# Side-chain replacements in a nanobody against a YhcH/YjgK/YiaL family protein

Target, a YhcH/YjgK/YiaL family protein from Paenibacillus: MIWGDLEHWEEEKHAYHPALQKAIQYLIKTDLDNAEVGTYPIQGDDMYAMVQAPVTVIRAERKSEHHAKYIDVQYLIGGGEELQVVGRQSRGNRSVENELESKDYELYDEVAGENEITLTPGMFVVYFPNDLHRPVCGRLGGIKLKKVVIKINKSLLGL

Starting nanobody (VHH): QVQLVESGGALVQPGGSLRLSCAASGFALSGYLVRWYRQAPGKEREWVATIGKGGRLIAYEDSVKGRFTISRDDARNTVYLQMNSLKPEDTAVYYCAKSAGGRGRLGGPGSWGQGTQVTVSS

Predicted structure:
Amino acid sequence: MIWGDLEHWEEEKHAYHPALQKAIQYLIKTDLDNAEVGTYPIQGDDMYAMVQAPVTVIRAERKSEHHAKYIDVQYLIGGGEELQVVGRQSRGNRSVENELESKDYELYDEVAGENEITLTPGMFVVYFPNDLHRPVCGRLGGIKLKKVVIKINKSLLGL
Amino acid sequence: QVQLVESGGALVQPGGSLRLSCAASGFALSGYLVRWYRQAPGKEREWVATIGKGGRLIAYEDSVKGRFTISRDDARNTVYLQMNSLKPEDTAVYYCAKSAGGRGRLGGPGSWGQGTQVTVSS
């Protein structure tokens, strides 16, 4: 995973793959505060943005997930802080639901070696296929957020 | 009243320069990322430039790179767009927009200015 902040993009951007740079450029140029909830194409089916207005829950109420086809760039627009509980797809984690072929996700209840990161508005996180994550968490839950999830077909990165 | 007001648009000859201002009233602009857009007659609004809350993020649309400079003066509650080497294709109404960086209201009134007309013609 990569944890970043748009405020540092100019100094860090050359460390990112061109497909990731294209996704971050969408965040830089788009009026996200006024964007309606919905799905927006960036590059056909290979790259698209999902604008979301979710409510946080405590981490115990969120299953961990990963994807096989798409990379996530998750960007926090506003509303408050978002906890993301992160882990690695590794041996010993037991799947509780596998929809990878039909819906591009697999779910886990227990994940060994999880960590919490706190996103503040303007931060983003990149999740590769082997990155497990529990998104949209909060310490008490009930915080209304606005965020964007950009989906990037891993083939654009040669993966 | 929470407002953004664009100013500085004018008629100018090709190769000329203009400085646009995006002035905020009723709130502190320092807490916001600011974007400039432009809209030519009969076209969709297009992105021009972005400046981040701390002024470290600065980005430009390819056709204006090297000619336009975005800056901010938080003490004057204003963002500027310096436009040099102007071309007829730069003719448009220019708008600024703010983006919330925290607990502010997301979208709604005061997120956009009214626009300022730039015309590049001989």
């Amino acid at each position: 995973m990569i944890w970043g902040d748009l405020e540092h993009w100019e100094e860090e951007k050359h460390a990112y793959h061109p497909a990731l740079q294209k996704a971050i450029q969408y965040l830089i140029k788009t009026d996200l505060d006024n964007a309606e909830v919905g799905t927006y194409p960036i590059q056909g089916d290979d790259m698209y943005a999902m604008v979301q207005a979710p409510v946080t829950v405590i981490r115990a109420e969120r299953k961990s997930e990963h994807h096989a086809k798409y990379i996530d760039v998750q960007y926090l627009i506003g509303g408050g802080e978002e906890l993301q509980v992160v882990g690695r797809q590794s041996r010993g984690n037991r799947s509780v639901e596998n929809e990878l072929e039909s819906k591009d996700y697999e779910l886990y209840d227990e994940v060994a070696g999880e960590n919490e990161i706190t996103l503040t508005p303007g931060m983003f996180v990149v999740y590769f296929p082997n990155d497990l994550h529990r998104p949209v968490c909060g310490r008490l839950g009930g915080i209304k957020l606005k965020k964007v999830v950009i989906k990037i077909n891993k083939s654009l990165l040669g993966l | 009243q929470v407002q953004l007001v664009e100013s500085g648009g004018a008629l100018v000859q090709p190769g000329g320069s203009l400085r646009l201002s995006c002035a905020a009233s009723g709130f502190a602009l320092s807490g916001y990322l600011v974007r400039w857009y432009r809209q030519a007659p009969g076209k969709e609004r297009e992105w021009v430039a972005t400046i981040g809350k701390g002024g470290r993020l600065i980005a430009y649309e390819d056709s204006v790179k090297g000619r336009f400079t975005i800056s901010r003066d938080d003490a004057r509650n204003t963002v500027y767009l310096q436009m040099n080497s102007l071309k007829p294709e730069d003719t448009a109404v220019y708008y600024c927009a703010k983006s919330a960086g925290g607990r502010g209201r997301l979208g709604g009134p005061g997120s956009w200015g009214q626009g300022t007309q730039v015309t590049v013609s001989s």

The site combined a helix end and adjoining loop (target Leu27 to Asn34) with patches around target Glu7, Gly78 and Lys146. Binder Arg35, Tyr37 and Thr50 hydrogen-bonded to the backbone around the helix end, while binder Trp47 and Trp112 rested on target Lys29 and Asp31, respectively. Of the nanobody's binding loops, CDR2 reached target Glu7 and CDR3 met target Asp33.

All structures and changes in binding came from computation, not experiment. Each step modified the baseline, the best design up to that point.

## Step 1: p.Gly52Met

The replacement p.Gly52Met was predicted to destabilize the complex. Gly52 in CDR2 had only grazed target Glu7, and the variant could not be placed reliably, leaving its contacts unknown. Glycine has no side chain, so methionine may have needed room that was unavailable.

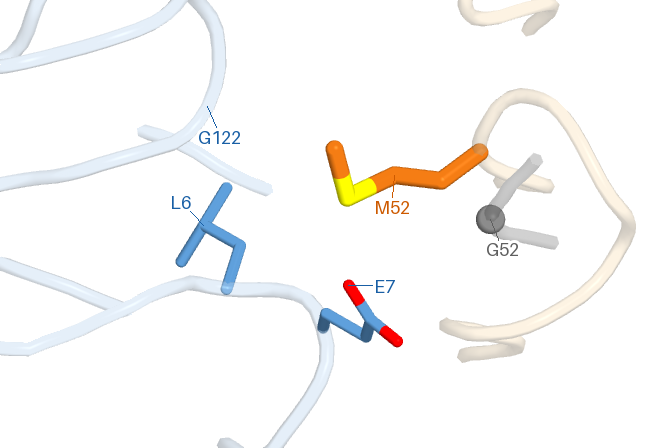
Binder p.Gly52Met, with the old residue gray, the new one orange, and target Leu6, Glu7 and Gly122 blue. Throughout, dashed lines are the polar contacts of just the one model drawn; the discussion ignores those that don't recur across predictions.

## Step 2: p.Gly52His + p.Ala100Tyr

Predicted affinity fell with p.Gly52His + p.Ala100Tyr. Binder Gly52 had lain near target Glu7, and the backbone of Ala100 in CDR3 had hydrogen-bonded to target Asp33. No dependable binding geometry emerged. Either new ring might have crowded the interface, but their effects could not be separated.

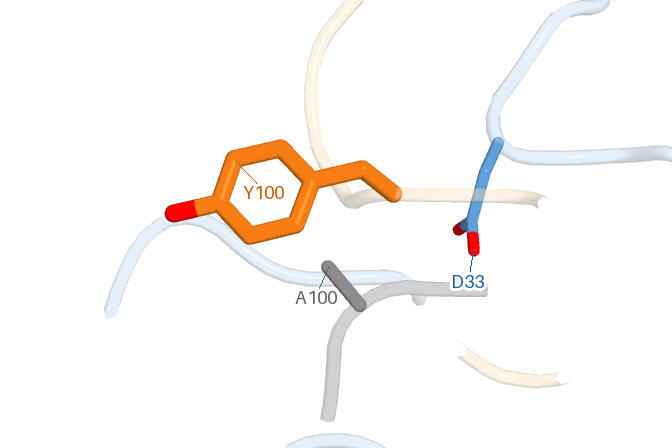
Binder p.Ala100Tyr beside target Asp33.

## Step 3: p.Thr50Tyr

With p.Thr50Tyr, predicted affinity fell. Thr50 in CDR2 had both leaned on target Ile28 and hydrogen-bonded to its backbone. The variant's placement was uncertain. Tyrosine also has a hydroxyl, but probably held it too far out to serve the same role.

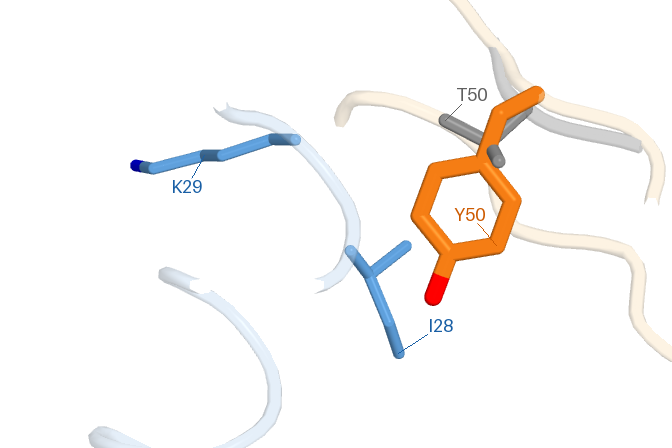
Binder p.Thr50Tyr, overlaid on the baseline pose, with target Ile28 and Lys29.

## Step 4: p.Ala100Ser

The replacement p.Ala100Ser was predicted to destabilize the complex. Binder Ala100 had bonded to target Asp33 through its backbone, which serine could also do, yet no convincing pose resulted. The contacts left this loss unexplained.

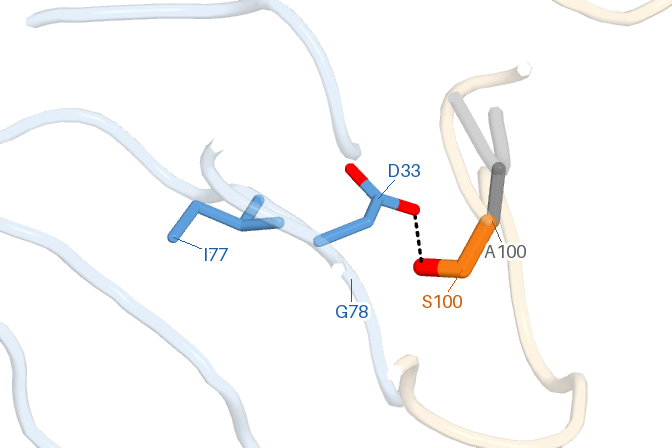
Binder p.Ala100Ser near target Asp33, Ile77 and Gly78.

## Step 5: p.Tyr32Phe + p.Ala100Ser

Together, p.Tyr32Phe + p.Ala100Ser left predicted affinity about level, and the baseline stayed. Binder Ser100 kept the backbone hydrogen bond to target Asp33, while position 32 in CDR1 made no lasting target contact with either ring. Since serine alone had fared worse, Phe32 may have compensated indirectly, though the contacts did not show how.

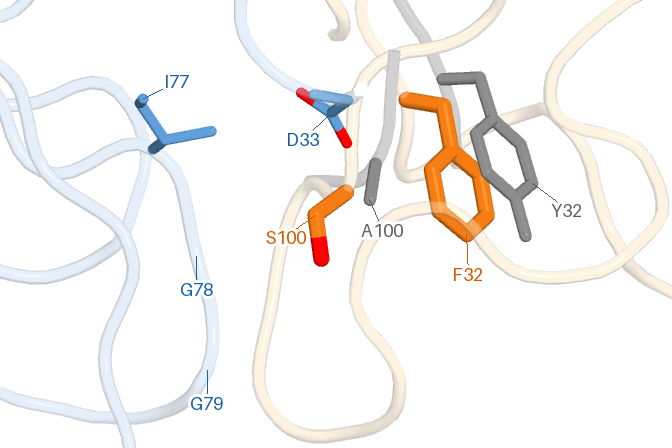
Binder p.Tyr32Phe + p.Ala100Ser with target Asp33, Ile77, Gly78 and Gly79.

## Step 6: p.Gly52Arg

After p.Gly52Arg, predicted affinity fell. Glycine's glancing contact with target Glu7 gave way to an unresolved arrangement. A nearby glutamate does not guarantee arginine a salt bridge. As with methionine, the likely difficulty was added bulk or the loss of glycine's backbone freedom.

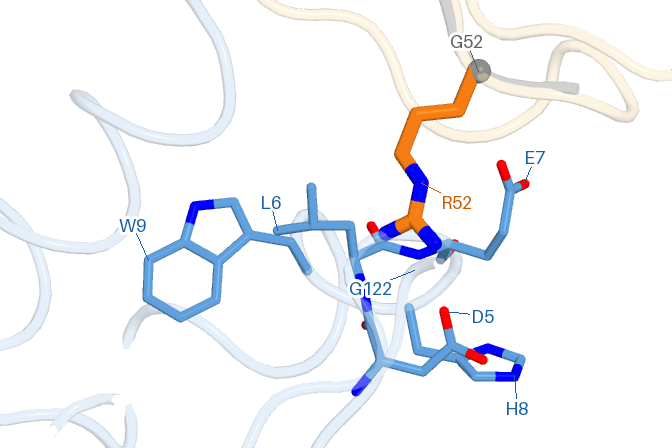
Binder p.Gly52Arg, superimposed on the baseline pose, with target Asp5 to Trp9 and Gly122.

## Step 7: p.Thr50Tyr + p.Ile58Tyr

The CDR2 pair p.Thr50Tyr + p.Ile58Tyr was predicted to destabilize the complex. Binder Thr50 had held target Ile28, whereas binder Ile58 had scarcely reached target Glu10. The new contacts could not be assigned. Tyr50 had already been unfavorable alone, and Tyr58 did not rescue it.

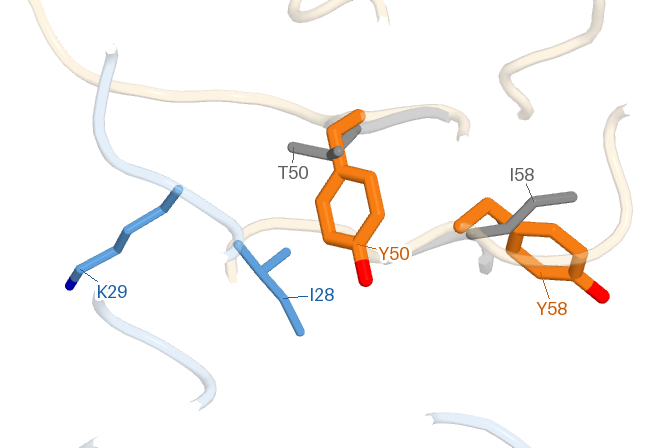
Binder p.Thr50Tyr + p.Ile58Tyr, overlaid on the baseline pose, with target Ile28 and Lys29.

## Step 8: p.Ala100Leu

With p.Ala100Leu, predicted affinity rose, and the variant became the baseline. Binder Leu100 retained the backbone hydrogen bond to target Asp33 and added packing against target Asp33 and Ile77. Its branched, nonpolar side chain plausibly covered surface beyond the reach of alanine or serine. That apparently outweighed losses elsewhere: binder Leu106 no longer lay against target Gly78, and binder Trp112 lost its hydrogen bond to target Asp31.

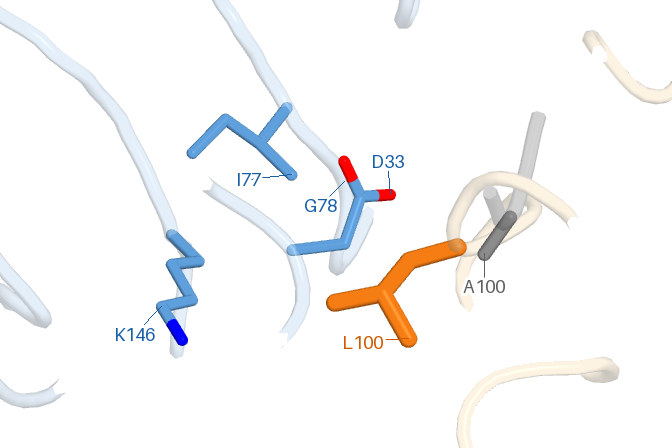
Binder p.Ala100Leu among target Asp33, Ile77, Gly78 and Lys146.

## Step 9: p.Leu57Tyr

On the Leu100 baseline, p.Leu57Tyr was predicted to destabilize the complex severely. Leu57 in CDR2 had nestled against target Leu6 and Ile28, whereas the variant found no clear position. A rigid ring with a polar tip may have fitted this aliphatic patch poorly.

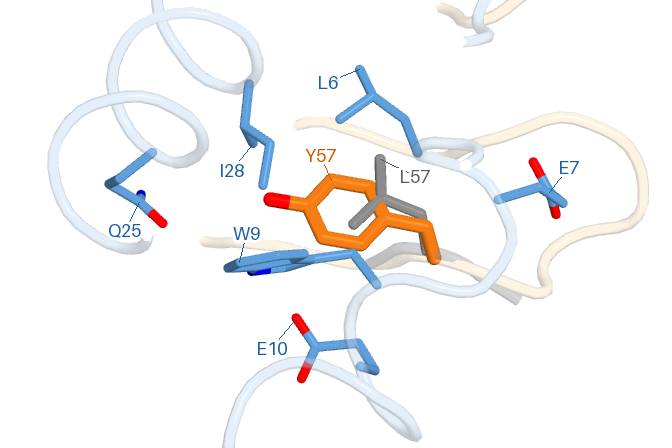
Binder p.Leu57Tyr, superimposed on the baseline pose, with target residues including Leu6, Trp9 and Ile28.

## Step 10: p.Ala59Trp

The replacement p.Ala59Trp made predicted affinity fall sharply. Ala59 in CDR2 had only brushed target Ile28, and the tryptophan variant gave no trustworthy pose. Light contact need not mean spare room, and the indole was perhaps too large.

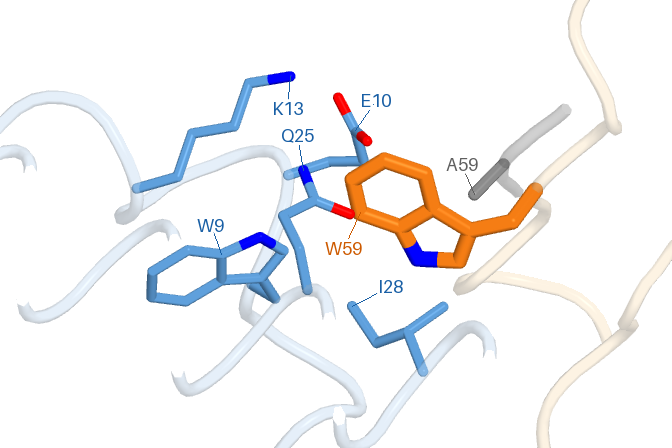
Binder p.Ala59Trp near target Trp9, Glu10, Lys13, Gln25 and Ile28.

## Step 11: p.Leu57Val

With p.Leu57Val, predicted affinity fell, though less than with tyrosine. The variant's contacts were uncertain. Valine is nonpolar but shorter than leucine and branched closer to the backbone, so it may have failed to span target Leu6 and Ile28.

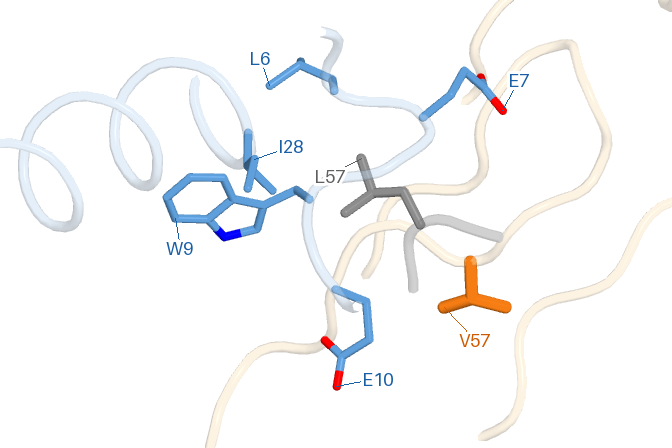
Binder p.Leu57Val with target Leu6, Glu7, Trp9, Glu10 and Ile28.

## Step 12: p.Leu57Phe

Introducing p.Leu57Phe was predicted to destabilize the complex greatly. No reliable arrangement replaced leucine's fit against target Leu6 and Ile28. Phenylalanine lacks tyrosine's hydroxyl, so polarity alone could not explain both losses. Together with valine, the rings suggested that this position needed leucine's shape as well as its hydrophobicity.

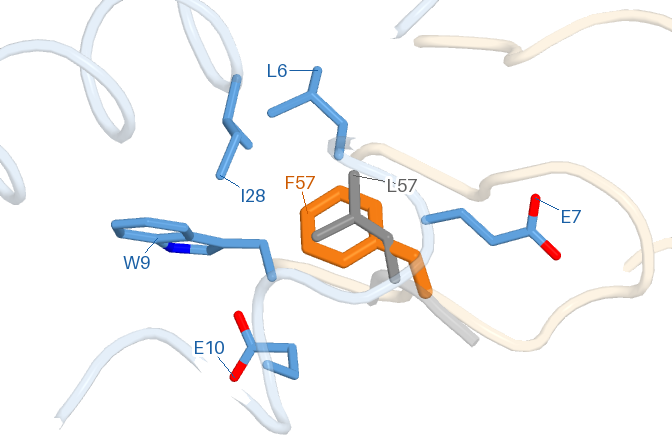
Binder p.Leu57Phe beside target Leu6, Glu7, Trp9, Glu10 and Ile28.

## Step 13: p.Leu33Val + p.Arg56Ser

For p.Leu33Val + p.Arg56Ser, predicted affinity fell steeply. In the baseline, Leu33 in CDR1 had hardly met target Leu6. Arg56 in CDR2 had lain against target Glu7, bonded to it through its own backbone, and formed a salt bridge with target Glu11. The variant's pose was unresolved. Serine cannot supply that charge pairing, a plausible cost, but neither replacement was tested alone.

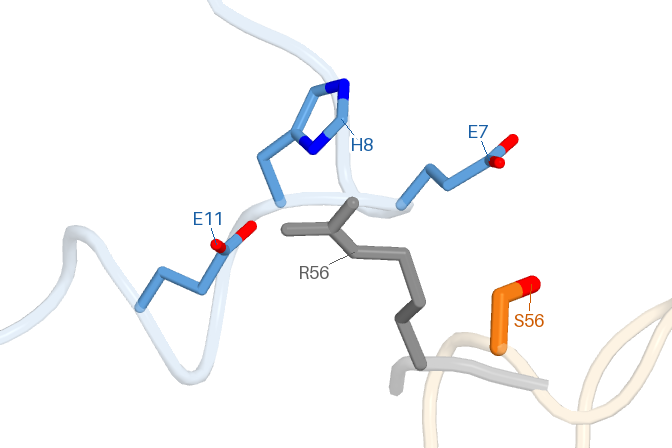
Binder p.Arg56Ser with target Glu7, His8 and Glu11.

## Step 14: p.Thr50Gln + p.Gly110Asp

The combination p.Thr50Gln + p.Gly110Asp was predicted to destabilize the complex strongly. Binder Thr50 had engaged target Ile28, and Gly110 in CDR3 had skimmed target Asn34. No secure pose followed. Glutamine may have been too long, as suspected for tyrosine, although Asp110 could equally have been responsible.

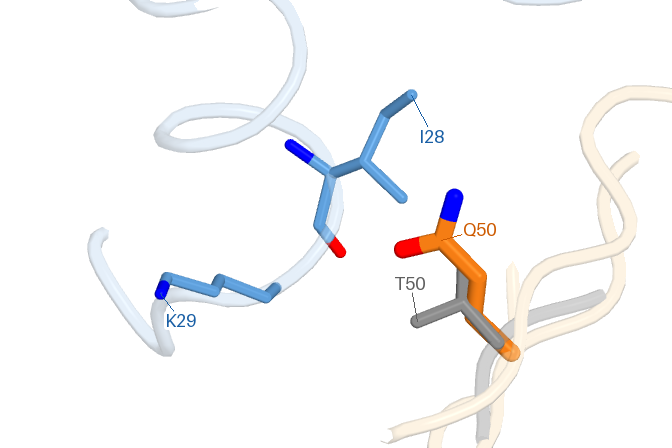
Binder p.Thr50Gln, overlaid on the baseline pose, with target Ile28 and Lys29.

## Step 15: p.Gly54Thr

With p.Gly54Thr, predicted affinity rose sharply, and Thr54 joined Leu100 in the baseline. Gly54 in CDR2 had offered target Glu7 only a backbone hydrogen bond. Threonine preserved it, added side-chain hydrogen bonding and packed against the same glutamate. A short side chain bearing both hydroxyl and methyl groups probably suited the carboxylate and its carbon stem.

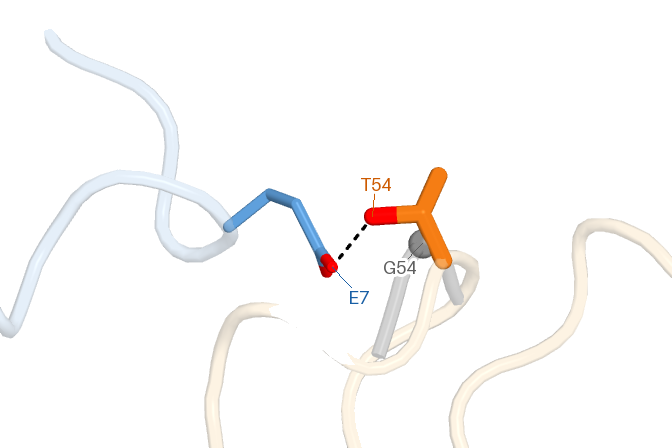
Binder p.Gly54Thr beside target Glu7.

## Step 16: p.Arg103Ser + p.Arg105Asp

The CDR3 pair p.Arg103Ser + p.Arg105Asp was predicted to stabilize the complex greatly and was kept. Binder position 103 only grazed target Gly79 and Gly80, before and after. Binder Arg105 had lacked a persistent partner, whereas Asp105 made a backbone-to-backbone hydrogen bond with target Gly79. Binder Trp112 also regained its bond to target Asp31. Because the Gly79 bond used no side chain, smaller residues or less positive charge may have let the loop settle differently. Neither replacement could be credited separately.

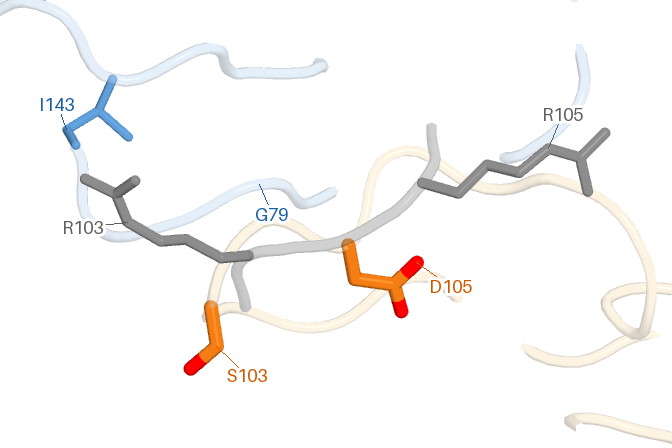
Binder p.Arg103Ser + p.Arg105Asp with target Gly79 and Ile143.

## The final design: p.Gly54Thr + p.Ala100Leu + p.Arg103Ser + p.Arg105Asp

The best design overall: QVQLVESGGALVQPGGSLRLSCAASGFALSGYLVRWYRQAPGKEREWVATIGKTGRLIAYEDSVKGRFTISRDDARNTVYLQMNSLKPEDTAVYYCAKSLGGSGDLGGPGSWGQGTQVTVSS

Its predicted affinity stood far above that of the start, and its interface was modelled with confidence.

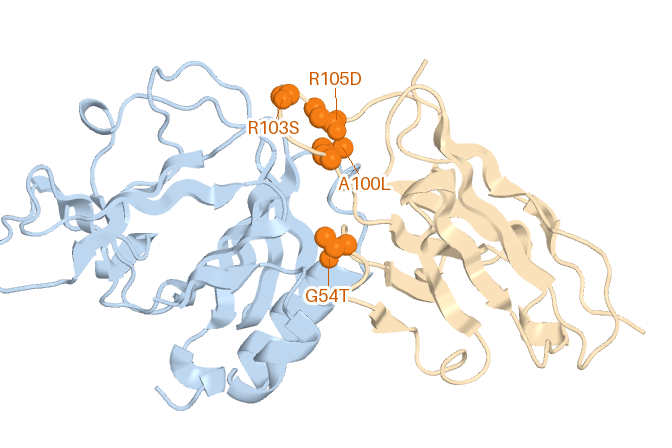
The whole final complex, with the target pale blue, the binder pale orange and the side chains that differ from the start as orange spheres.

## What this target wants from a binder

Around the helix end, the favored design used binder Arg35, Tyr37 and compact Thr50 to hydrogen-bond to the target backbone, with Arg35 also forming a salt bridge to target Asp33. Binder Trp47 and Trp112 supplied aromatic packing.

In CDR2, the predictions favored backbone bonds from residues 53 to 56 to target Glu7, a small hydroxyl-bearing side chain at 54, and leucine at 57 against target Leu6 and Ile28. In CDR3, they favored leucine at 100 against target Asp33, Ile77 and Lys146, along with the Ser103 and Asp105 pair. That loop bonded to target Gly79 through the backbones of Gly101, Gly104 and Asp105, and set Leu106 against target Gly79, Lys144 and Leu145.

The predictions argued against bulk at binder positions 50, 52 and 59, against rings or a shorter branch at 57, and, less certainly, against giving up Arg56.